The target is a DNA-binding protein from Burkholderia, possibly a single domain of it.

Target sequence: MQDIIPRDVPVGEAMALLAGLLVKCIDEDDLRTAQELMKHELFNSRTLEGVVLYARRETESAFLERINALHDQLAEHAEERDMSQAHLAQLQAEQRERQDQAMRERQKAIKPAQAARLAGAKNTKIVEEFNRRRRSGEDFQGRNVCSDIAARFGVTADHVRKLKRAWLAT

Starting binder sequence: MSSERKRRVRRKLRPLLRSFLRFFSSFSRVEESGGEDEEDSEELEKAAKELTKSTKEFREEMA

A model of the two together, with the target as the first chain:
Amino acid sequence: MQDIIPRDVPVGEAMALLAGLLVKCIDEDDLRTAQELMKHELFNSRTLEGVVLYARRETESAFLERINALHDQLAEHAEERDMSQAHLAQLQAEQRERQDQAMRERQKAIKPAQAARLAGAKNTKIVEEFNRRRRSGEDFQGRNVCSDIAARFGVTADHVRKLKRAWLAT
Amino acid sequence: MSSERKRRVRRKLRPLLRSFLRFFSSFSRVEESGGEDEEDSEELEKAAKELTKSTKEFREEMA
Repeated sequence: MQDIIPRDVPVGEAMALLAGLLVKCIDEDDLRTAQELMKHELFNSRTLEGVVLYARRETESAFLERINALHDQLAEHAEERDMSQAHLAQLQAEQRERQDQAMRERQKAIKPAQAARLAGAKNTKIVEEFNRRRRSGEDFQGRNVCSDIAARFGVTADHVRKLKRAWLAT
Repeated sequence: MSSERKRRVRRKLRPLLRSFLRFFSSFSRVEESGGEDEEDSEELEKAAKELTKSTKEFREEMA
């Protein structure tokens, strides 16, 4: 540490170097090095009083440039964290949209299967009605038989006629 | 050093950096302006006191 800050260096330059080393200790969680940095004379209260008195008699723009660089480093760390949080939020939103799309596609697949099951159930009931009428000795040759059954089960008379032909052929 | 003591020391390190940067920034402003601004002189004195306090607190936790 002492080898990094030569005696001939202006006080502000020494401060910039110490600030950089302290930032590094925080980033790396290096408490031991931070403790060694605190042994530097610039952390002595009497030395700080002397630095204040010295500053009131001298101006130097190089130290402002170092302060701005350190402020930029701190701002950059905060910005990186904010950008990471924004990226995470975007990924979460995209996942929710994919899940919503998958649910919509599942609903599209379920409706045709339900319609097919319902159609099969109607055909079964119509065939049972044919069997019932046969057992009862009721007339199957009457002009209105297929249309009566069609009206009862909510299908077309042509549908019932096709079913009747298939049922008689077995 | 205990896990709780290490945590307390870590909590002192950020205020230390903040107070150091405040002092450094204030020092540079006083130097640039030639030290004639009463407001700048008051800020520099406040920053020096705050840095002294933060340094003392860190040293006490590390002792």

All structures and outcomes described here come from computation, and none reflects a measured affinity.

## Round 1: positions 21, 25 and 31

L21R + S25T + E31R ranks lower than the starting design, which remains the template, the design that each round builds on and is compared with.

All three positions lie in the binder's first helix. In the template, L21 grazes target A19, S25 has no consistent partner, and E31 rests against target A55, close to the like charge of target E58. An arginine at 31 might be expected to turn that repulsion into attraction, but the variant cannot be placed reliably on the target, so neither that benefit nor the source of the loss can be established.

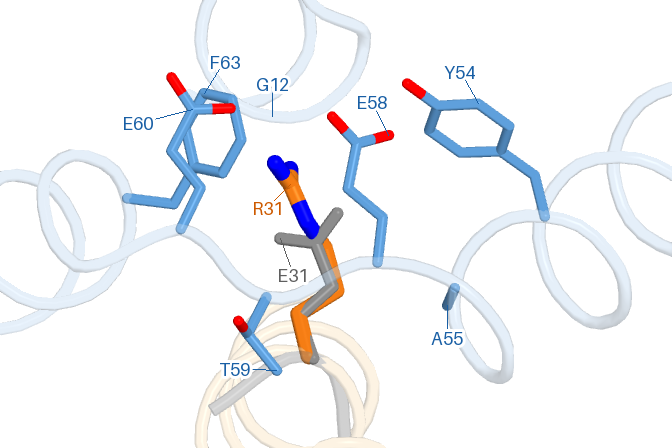
E31R, with the variant overlaid on the earlier pose near target A55 and E58; in the close-ups, old side chains are gray, new ones orange and target residues blue. Only one of the repeated predictions is pictured each time, with dashes for its possible hydrogen bonds; the text follows the consensus of the predictions, so the two can differ.

## Round 2: positions 6 and 27

With K6R + F27Y, the modelled interaction gets stronger, and this variant becomes the template.

Both mutations are conservative changes in the first helix. R6 lies against target L31, as the lysine did. Y27 keeps the phenylalanine's contacts with target V11, M15, V51 and A55, though not with F63. Tyrosine preserves the aromatic ring that suits this nonpolar patch and adds a hydroxyl that can face water. The contacts show no obvious source for the gain, which belongs to the pair.

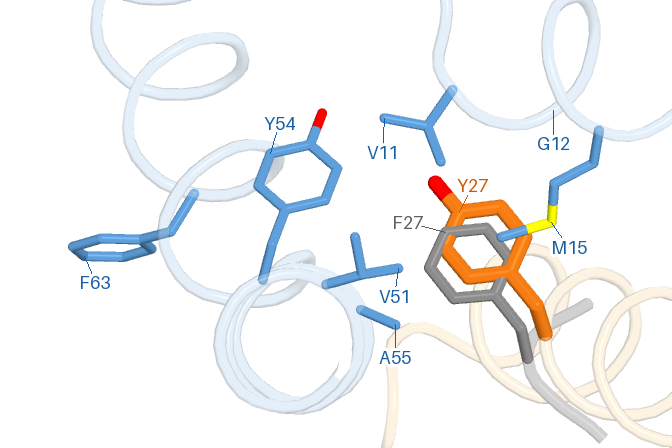
F27Y among target V11, M15, V51, A55 and F63.

## Round 3: positions 21 and 55

L21F + T55I ranks far lower, and the template is kept.

Binder L21 only skims target A19, while T55, in the second helix, sits against target F43. Both replacements add nonpolar bulk. Isoleucine is chemically a reasonable neighbour for an aromatic ring, whereas phenylalanine at 21 may need more room than the site offers. With no dependable pose for the variant, their effects cannot be separated.

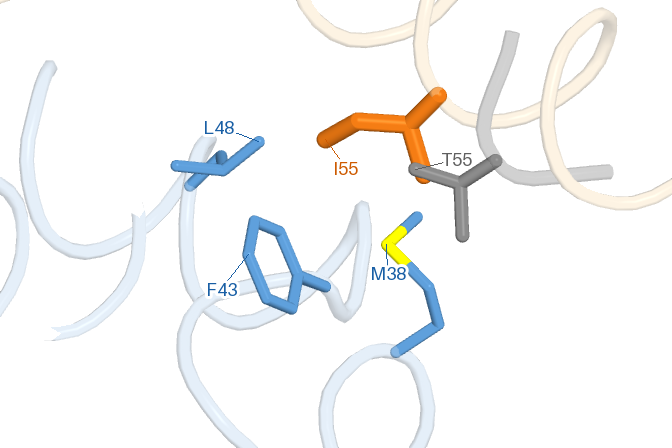
T55I with target M38, F43 and L48.

## Round 4: positions 20 and 55

The F20A + T55I variant is predicted to bind much more weakly and is set aside.

In the template, binder F20 reaches across target M15, L18, A19, L22 and F43, the last of which also meets binder T55. Alanine removes the ring from the middle of this hydrophobic surface, and the model no longer settles on a binding arrangement. Lost packing is a plausible cause, but only in the context of these particular neighbouring side chains.

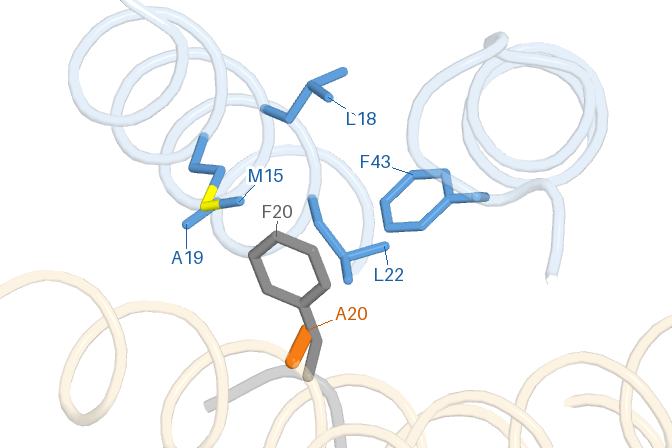
F20A facing target M15, L18, A19, L22 and F43.

## Round 5: positions 31, 34 and 44

E31D + G34S + L44N makes the modelled interaction much weaker, so none of these mutations is retained.

Binder E31 has no stable contact in this template, and G34, in the loop between the helices, just brushes target T59. The clearest contact at stake is that of binder L44 with target V52. Polar asparagine is a poor match for valine, and replacing glycine may also restrict the loop. The variant's placement is too uncertain to test either idea.

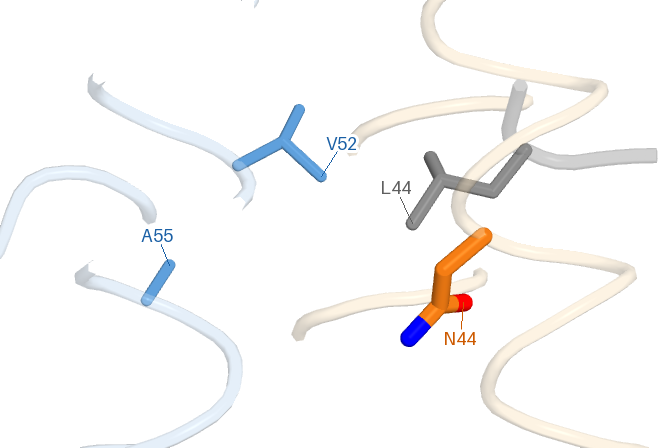
L44N near target V52 and A55.

## Round 6: positions 23 and 35

F23I + G35H falls far lower in the ranking, leaving the template in place.

Binder F23 nestles among target M15, L48, V51 and V52, while the shorter, branched isoleucine makes only glancing contact with M15, L48 and V51. In the loop, H35 loses the glycine's faint contacts with target A55, R56 and T59. Elsewhere, binder R14, F20 and T55 part from target I26, L22 and F43, respectively. Binder Y27 gains target Y54 and binder M62 gains target L31, evidently without making up the difference. The hydrophobic hollow at 23 probably needs the reach of a ring, though the loop mutation may contribute.

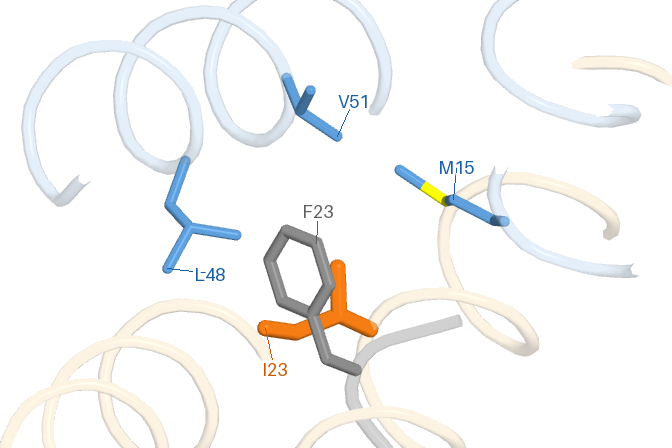
F23I with target M15, L48 and V51, the old binder overlaid on the new pose.

## Round 7: positions 24 and 34

For F24V + G34Q, the prediction is weaker binding, and the template stands.

Binder F24 covers target G12, M15 and A16, and valine keeps only the latter two. Q34 lightly meets target R57, where the glycine met T59. The surrounding contacts also rearrange: binder F20 trades target L22 for L42, T55 trades target F43 for M38, Y27 picks up target G12, and R14 leaves target I26. Position 24 may therefore influence how the whole helix sits, but the loop mutation prevents a firm assignment.

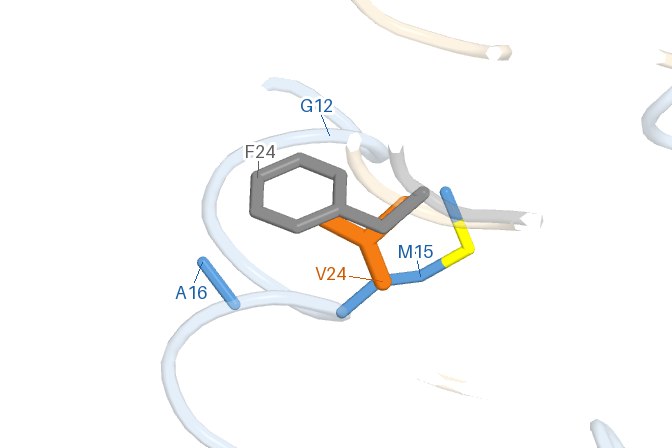
F24V against target G12, M15 and A16.

## Round 8: positions 17, 20 and 59

L17F + F20V + R59Y ranks much lower and is dropped.

Each mutation disturbs an established contact. Binder L17 fits against target L22, V23 and I26, F20 occupies the adjoining hydrophobic surface, and R59 donates a hydrogen bond to the backbone of target M38. Moving aromatic bulk from 20 to 17 changes the shape of the first helix's binding face, and tyrosine is unlikely to reproduce arginine's bonding geometry. No trustworthy pose emerges to show which matters most.

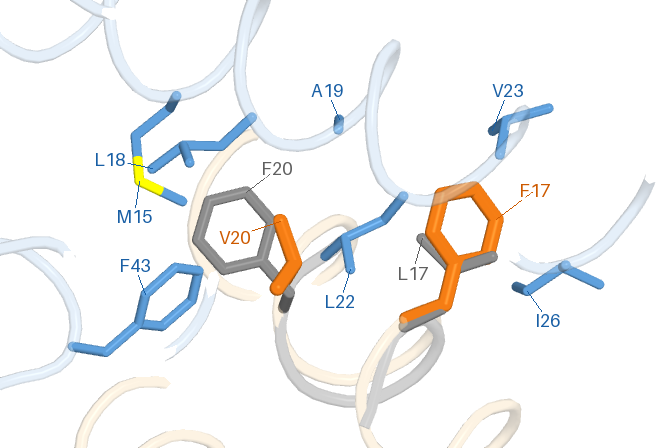
L17F + F20V along target M15, A19, L22, V23, I26 and F43.

## Round 9: positions 10, 20 and 48

The modelled interaction becomes far weaker with R10G + F20L + A48L, and the template is unchanged.

Glycine removes the salt bridge between binder R10 and target D29 and tends to destabilize a helix. Leucine at 20 stays hydrophobic but has a different shape from the ring. Binder A48 is just within reach of target L48 and V52, so a leucine there could crowd the interface. These remain possibilities, since the variant's docking is unresolved.

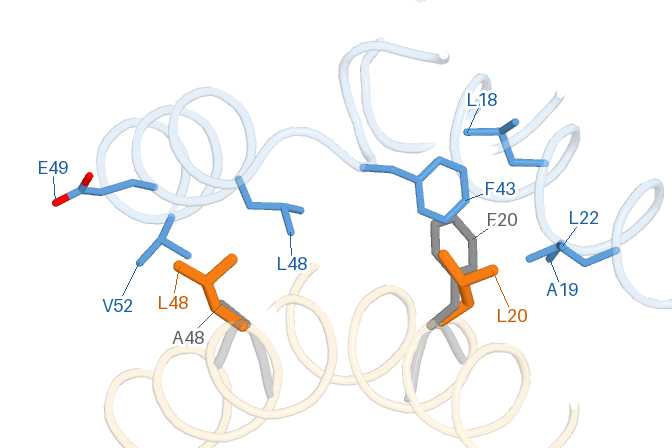
F20L + A48L overlaid on the earlier pose, with target A19, L22, F43, L48 and V52.

## Round 10: positions 17, 31 and 36

L17F + E31W + E36Q is predicted to bind far more weakly, so it is not taken forward.

Neither E31 nor the loop residue E36 of the binder holds a lasting contact, which leaves L17, against target L22, V23 and I26, as the only established contact altered. As in round 8, a variant bearing F17 has no well-defined position on the target. This suggests too little space for a ring, although L17F is accompanied by other mutations both times.

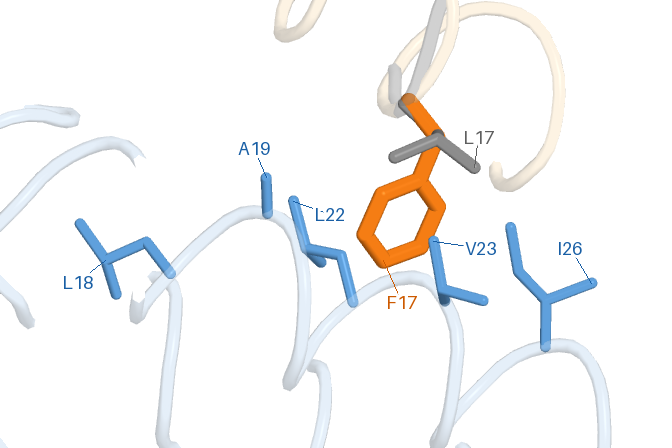
L17F overlaid on the earlier pose beside target A19, L22, V23 and I26.

## Round 11: positions 20, 24 and 55

F20A + F24A + T55I ranks higher and takes over as the template.

Binder A20 retains only target M15, A24 touches target G12, and I55 keeps the threonine's contact with target F43. Around them, binder Y27 gains target G12, L51 gains target M15, and L17 exchanges target L22 for A19. Binder R14 loses target I26, and F23 loses target V52.

This variant differs from that of round 4 only by F24A, so in this background that mutation turns a large loss into a gain. Target G12, A16 and A19 offer a flat surface with almost no protruding side chains. A likely reading is that removing both rings lets the binder helix settle against it, whereas removing only F20 sacrifices packing while F24 still props the helices apart.

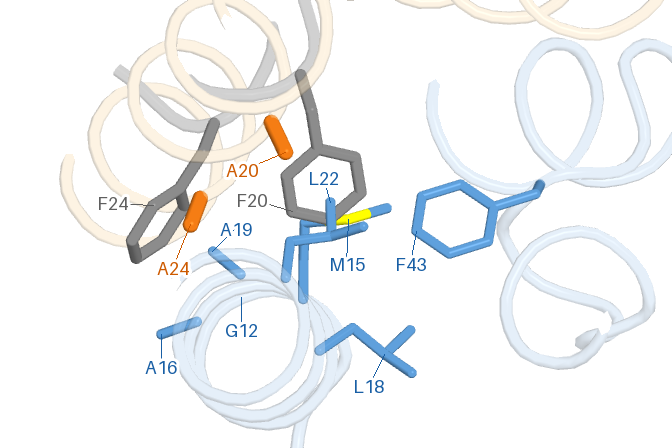
F20A + F24A opposite target G12, M15, A16, A19, L22 and F43.

## Round 12: positions 38 and 58

E38K + F58M weakens the modelled interaction greatly, and the round 11 template stays.

In the second helix, binder E38 forms a salt bridge with target R56. Lysine reverses the charge and finds no regular partner. M58 keeps the phenylalanine's contact with target M38 and also reaches I26, while binder M62 gains target A34, but the binder shifts on the target. The added nonpolar contacts apparently fail to compensate for the lost charge pair or the lost ring.

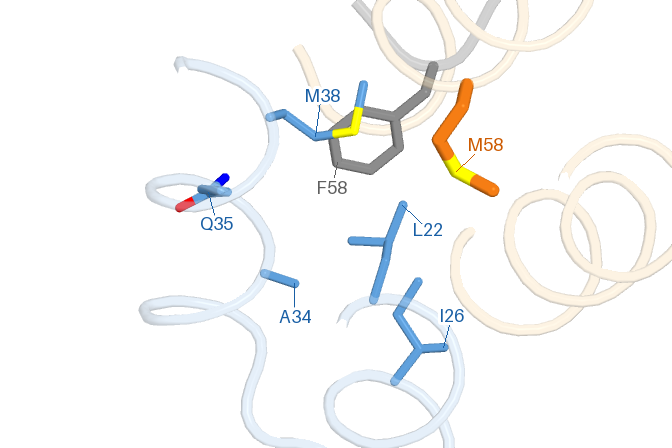
F58M with target I26, A34, Q35 and M38.

## Round 13: positions 38 and 44

Predicted binding is much weaker for E38D + L44S, which is discarded.

Aspartate keeps the negative charge but is shorter, and the bridge to target R56 disappears. Binder L44 lightly contacts target V52 and A55, whereas serine only grazes L53. The binder again moves, with F23 leaving target M15 and L48, and Y27 leaving target G12. Both mutations at 38 thus accompany a displaced pose, hinting that reach matters along with charge, though neither is tested alone.

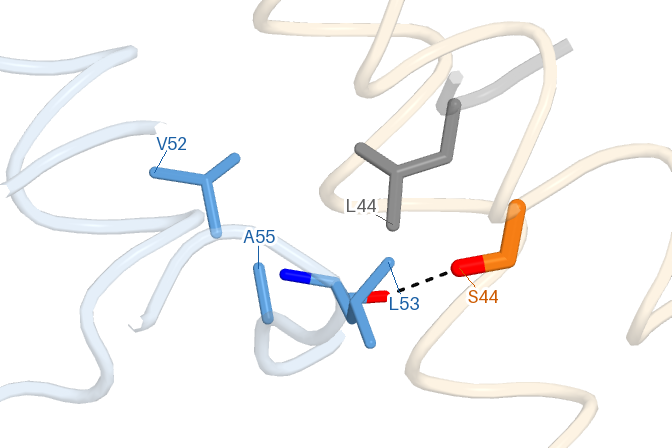
L44S near target V52, L53 and A55.

## Round 14: positions 20 and 45

A20E + E45R ranks far lower than the template, which is retained.

Binder A20 lies against target M15, so glutamate brings a charge into nonpolar surroundings where shedding water is costly. Binder E45 forms a salt bridge with target R56, and arginine would replace that attraction with repulsion. Either could explain why the model finds no convincing complex.

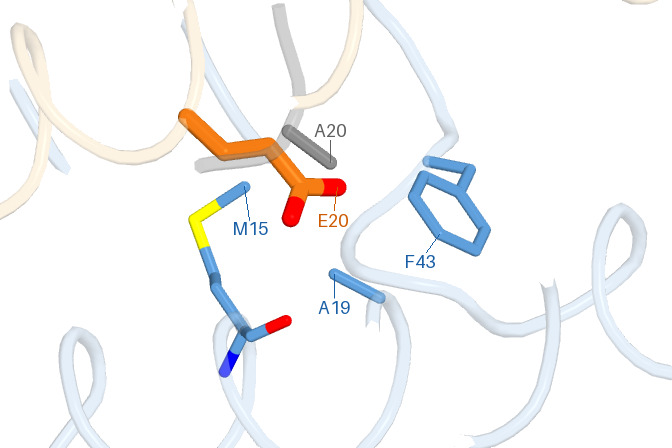
A20E facing target M15, A19 and F43.

## Round 15: positions 17 and 28

L17A + S28D is predicted to bind more tightly, and it becomes the new template.

Binder L17 presses on target A19 and V23, while alanine lightly touches these as well as L22 and I26. D28 comes just within reach of target G12 and E13, where serine had no consistent contact. Elsewhere, binder A20 gains target A19, F23 recovers target V52, and I55 gains target M38.

Less bulk at 17 may let the neighbouring residues seat better, which would also fit the losses seen with F17. An aspartate near a glutamate offers no evident advantage, but the two mutations are not separated.

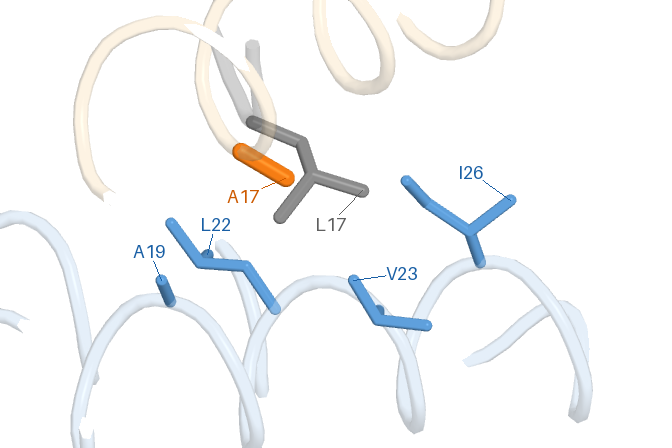
L17A beside target A19, L22, V23 and I26.

## Round 16: positions 16 and 45

With L16K + E45L, the modelled interaction is far weaker, and neither mutation is kept.

Binder L16 sits against target L22 and M38, a greasy site poorly suited to lysine's charged tip. Leucine at 45 cannot form the salt bridge with target R56. Both mutations work against the local chemistry, and the variant lacks a reliable pose in which to weigh them.

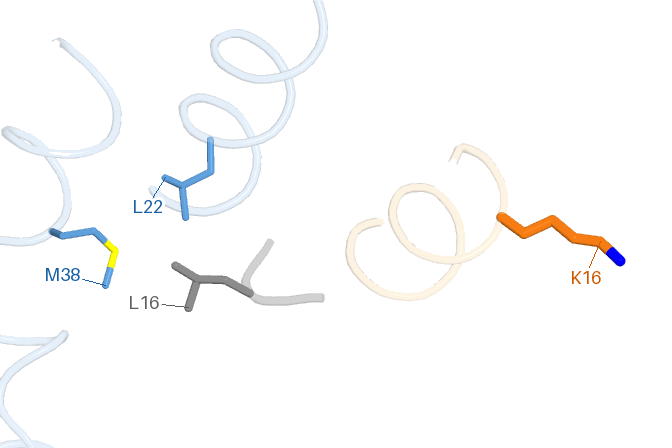
L16K overlaid on the earlier pose next to target L22 and M38.

## Round 17: positions 6 and 16

R6L + L16I ranks about level with the template, which stays in place.

I16 preserves the leucine's contacts with target L22 and M38, consistent with a site that accepts either hydrophobic shape. Binder R6 forms a salt bridge with target D29 and lies against L31, whereas leucine keeps only a faint contact with L31. That bridge seems dispensable, perhaps because binder R10 also pairs with target D29.

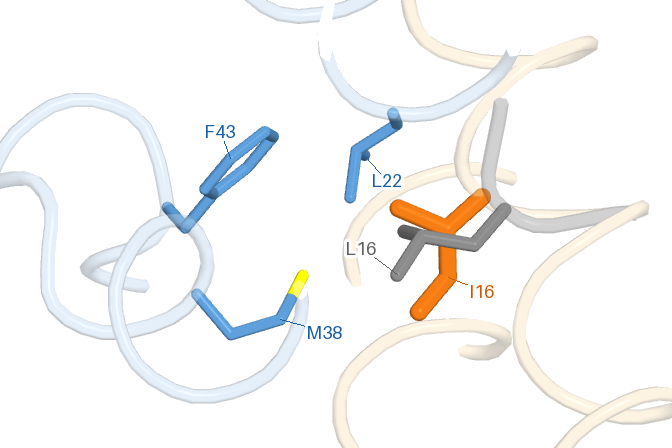
L16I with target L22, M38 and F43.

## Round 18: positions 28 and 51

D28L + L51A is expected to bind much more weakly, so the template carries on.

Binder D28 is only marginally in contact with target G12 and E13, but L51, in the second helix, lies firmly against target M15 and L48. Alanine probably leaves a gap in that hydrophobic cluster, while leucine at 28 adds nonpolar surface beside a charged target residue. The predicted complex is too ill-defined to apportion the loss.

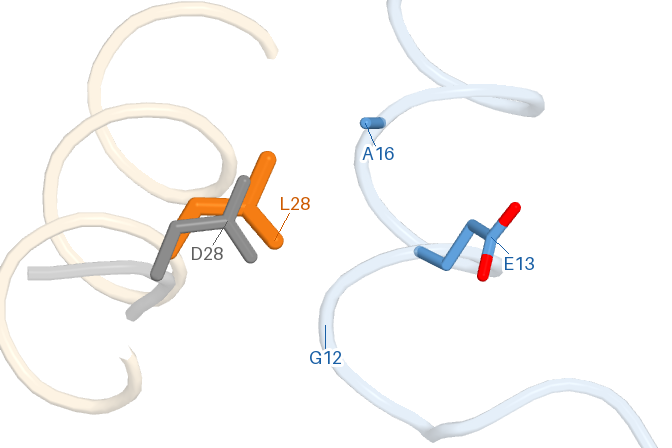
D28L near target G12, E13 and A16.

## Round 19: positions 13 and 24

L13W + A24V ranks much lower and does not replace the template.

Binder L13 fits against target I26 and A34, and A24 now lies on target M15 and A16. Tryptophan is far larger than leucine, and valine adds a branch close to the backbone. Crowding at either site could account for the absence of a credible pose, in keeping with the benefit of alanine at 24 in round 11.

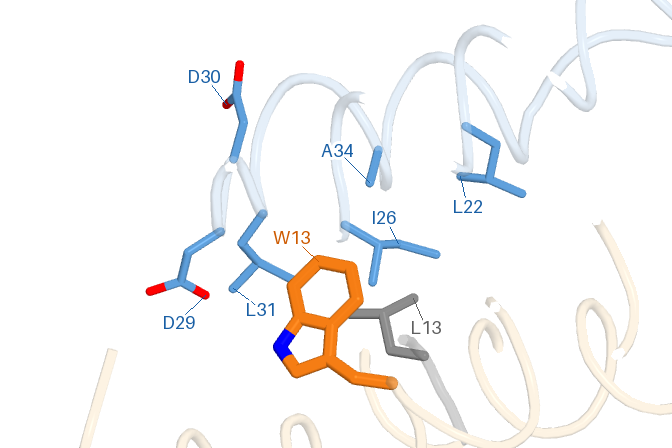
L13W among target L22, I26, D29, L31 and A34.

## The resulting design

The best design is the round 15 template, carrying K6R + L17A + F20A + F24A + F27Y + S28D + T55I. It ranks far higher than the starting design, and its interface is predicted with confidence.

Final binder sequence: MSSERRRRVRRKLRPLARSALRFASSYDRVEESGGEDEEDSEELEKAAKELTKSIKEFREEMA

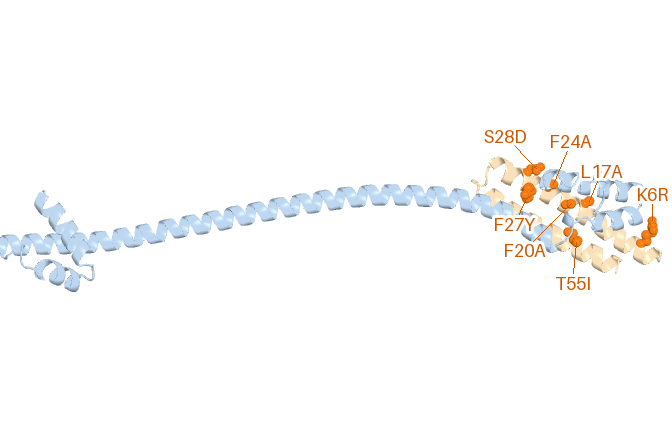
The whole final complex, with the target pale blue, the binder pale orange and the side chains that differ from the start as orange spheres.

## What this target wants

The predictions favor a binder whose first helix presents small side chains to the target helix running from G12 to V23. Alanines at binder positions 17, 20 and 24 suit this face, with 20 and 24 reduced together: shrinking 20 while F24 remains accompanies a large loss in every case tried.

Larger hydrophobic residues are favored around that face. Binder F23 and L51 meet target M15 and L48, Y27 covers target V11, G12, V51 and A55, and L44 meets target V52. Toward the other end, binder L13 fits target I26 and A34, leucine or isoleucine at 16 fits target L22 and M38, and I55 and F58 gather around target M38, with I55 also on F43.

At the edges, the models favor keeping binder R10 opposite target D29, E45 opposite target R56, and R59 within hydrogen-bonding reach of the backbone of target M38 and F43. Glutamate at binder position 38 also appears worth keeping, while position 6 is more forgiving.

The predictions argue against extra bulk at binder positions 13, 17 and 24, charges at 16 and 20, smaller side chains at 23 and 51, and polar replacements for L44. Because the mutations are tested in combinations, these preferences are best read as a pattern across the interface, with each position depending on its neighbours.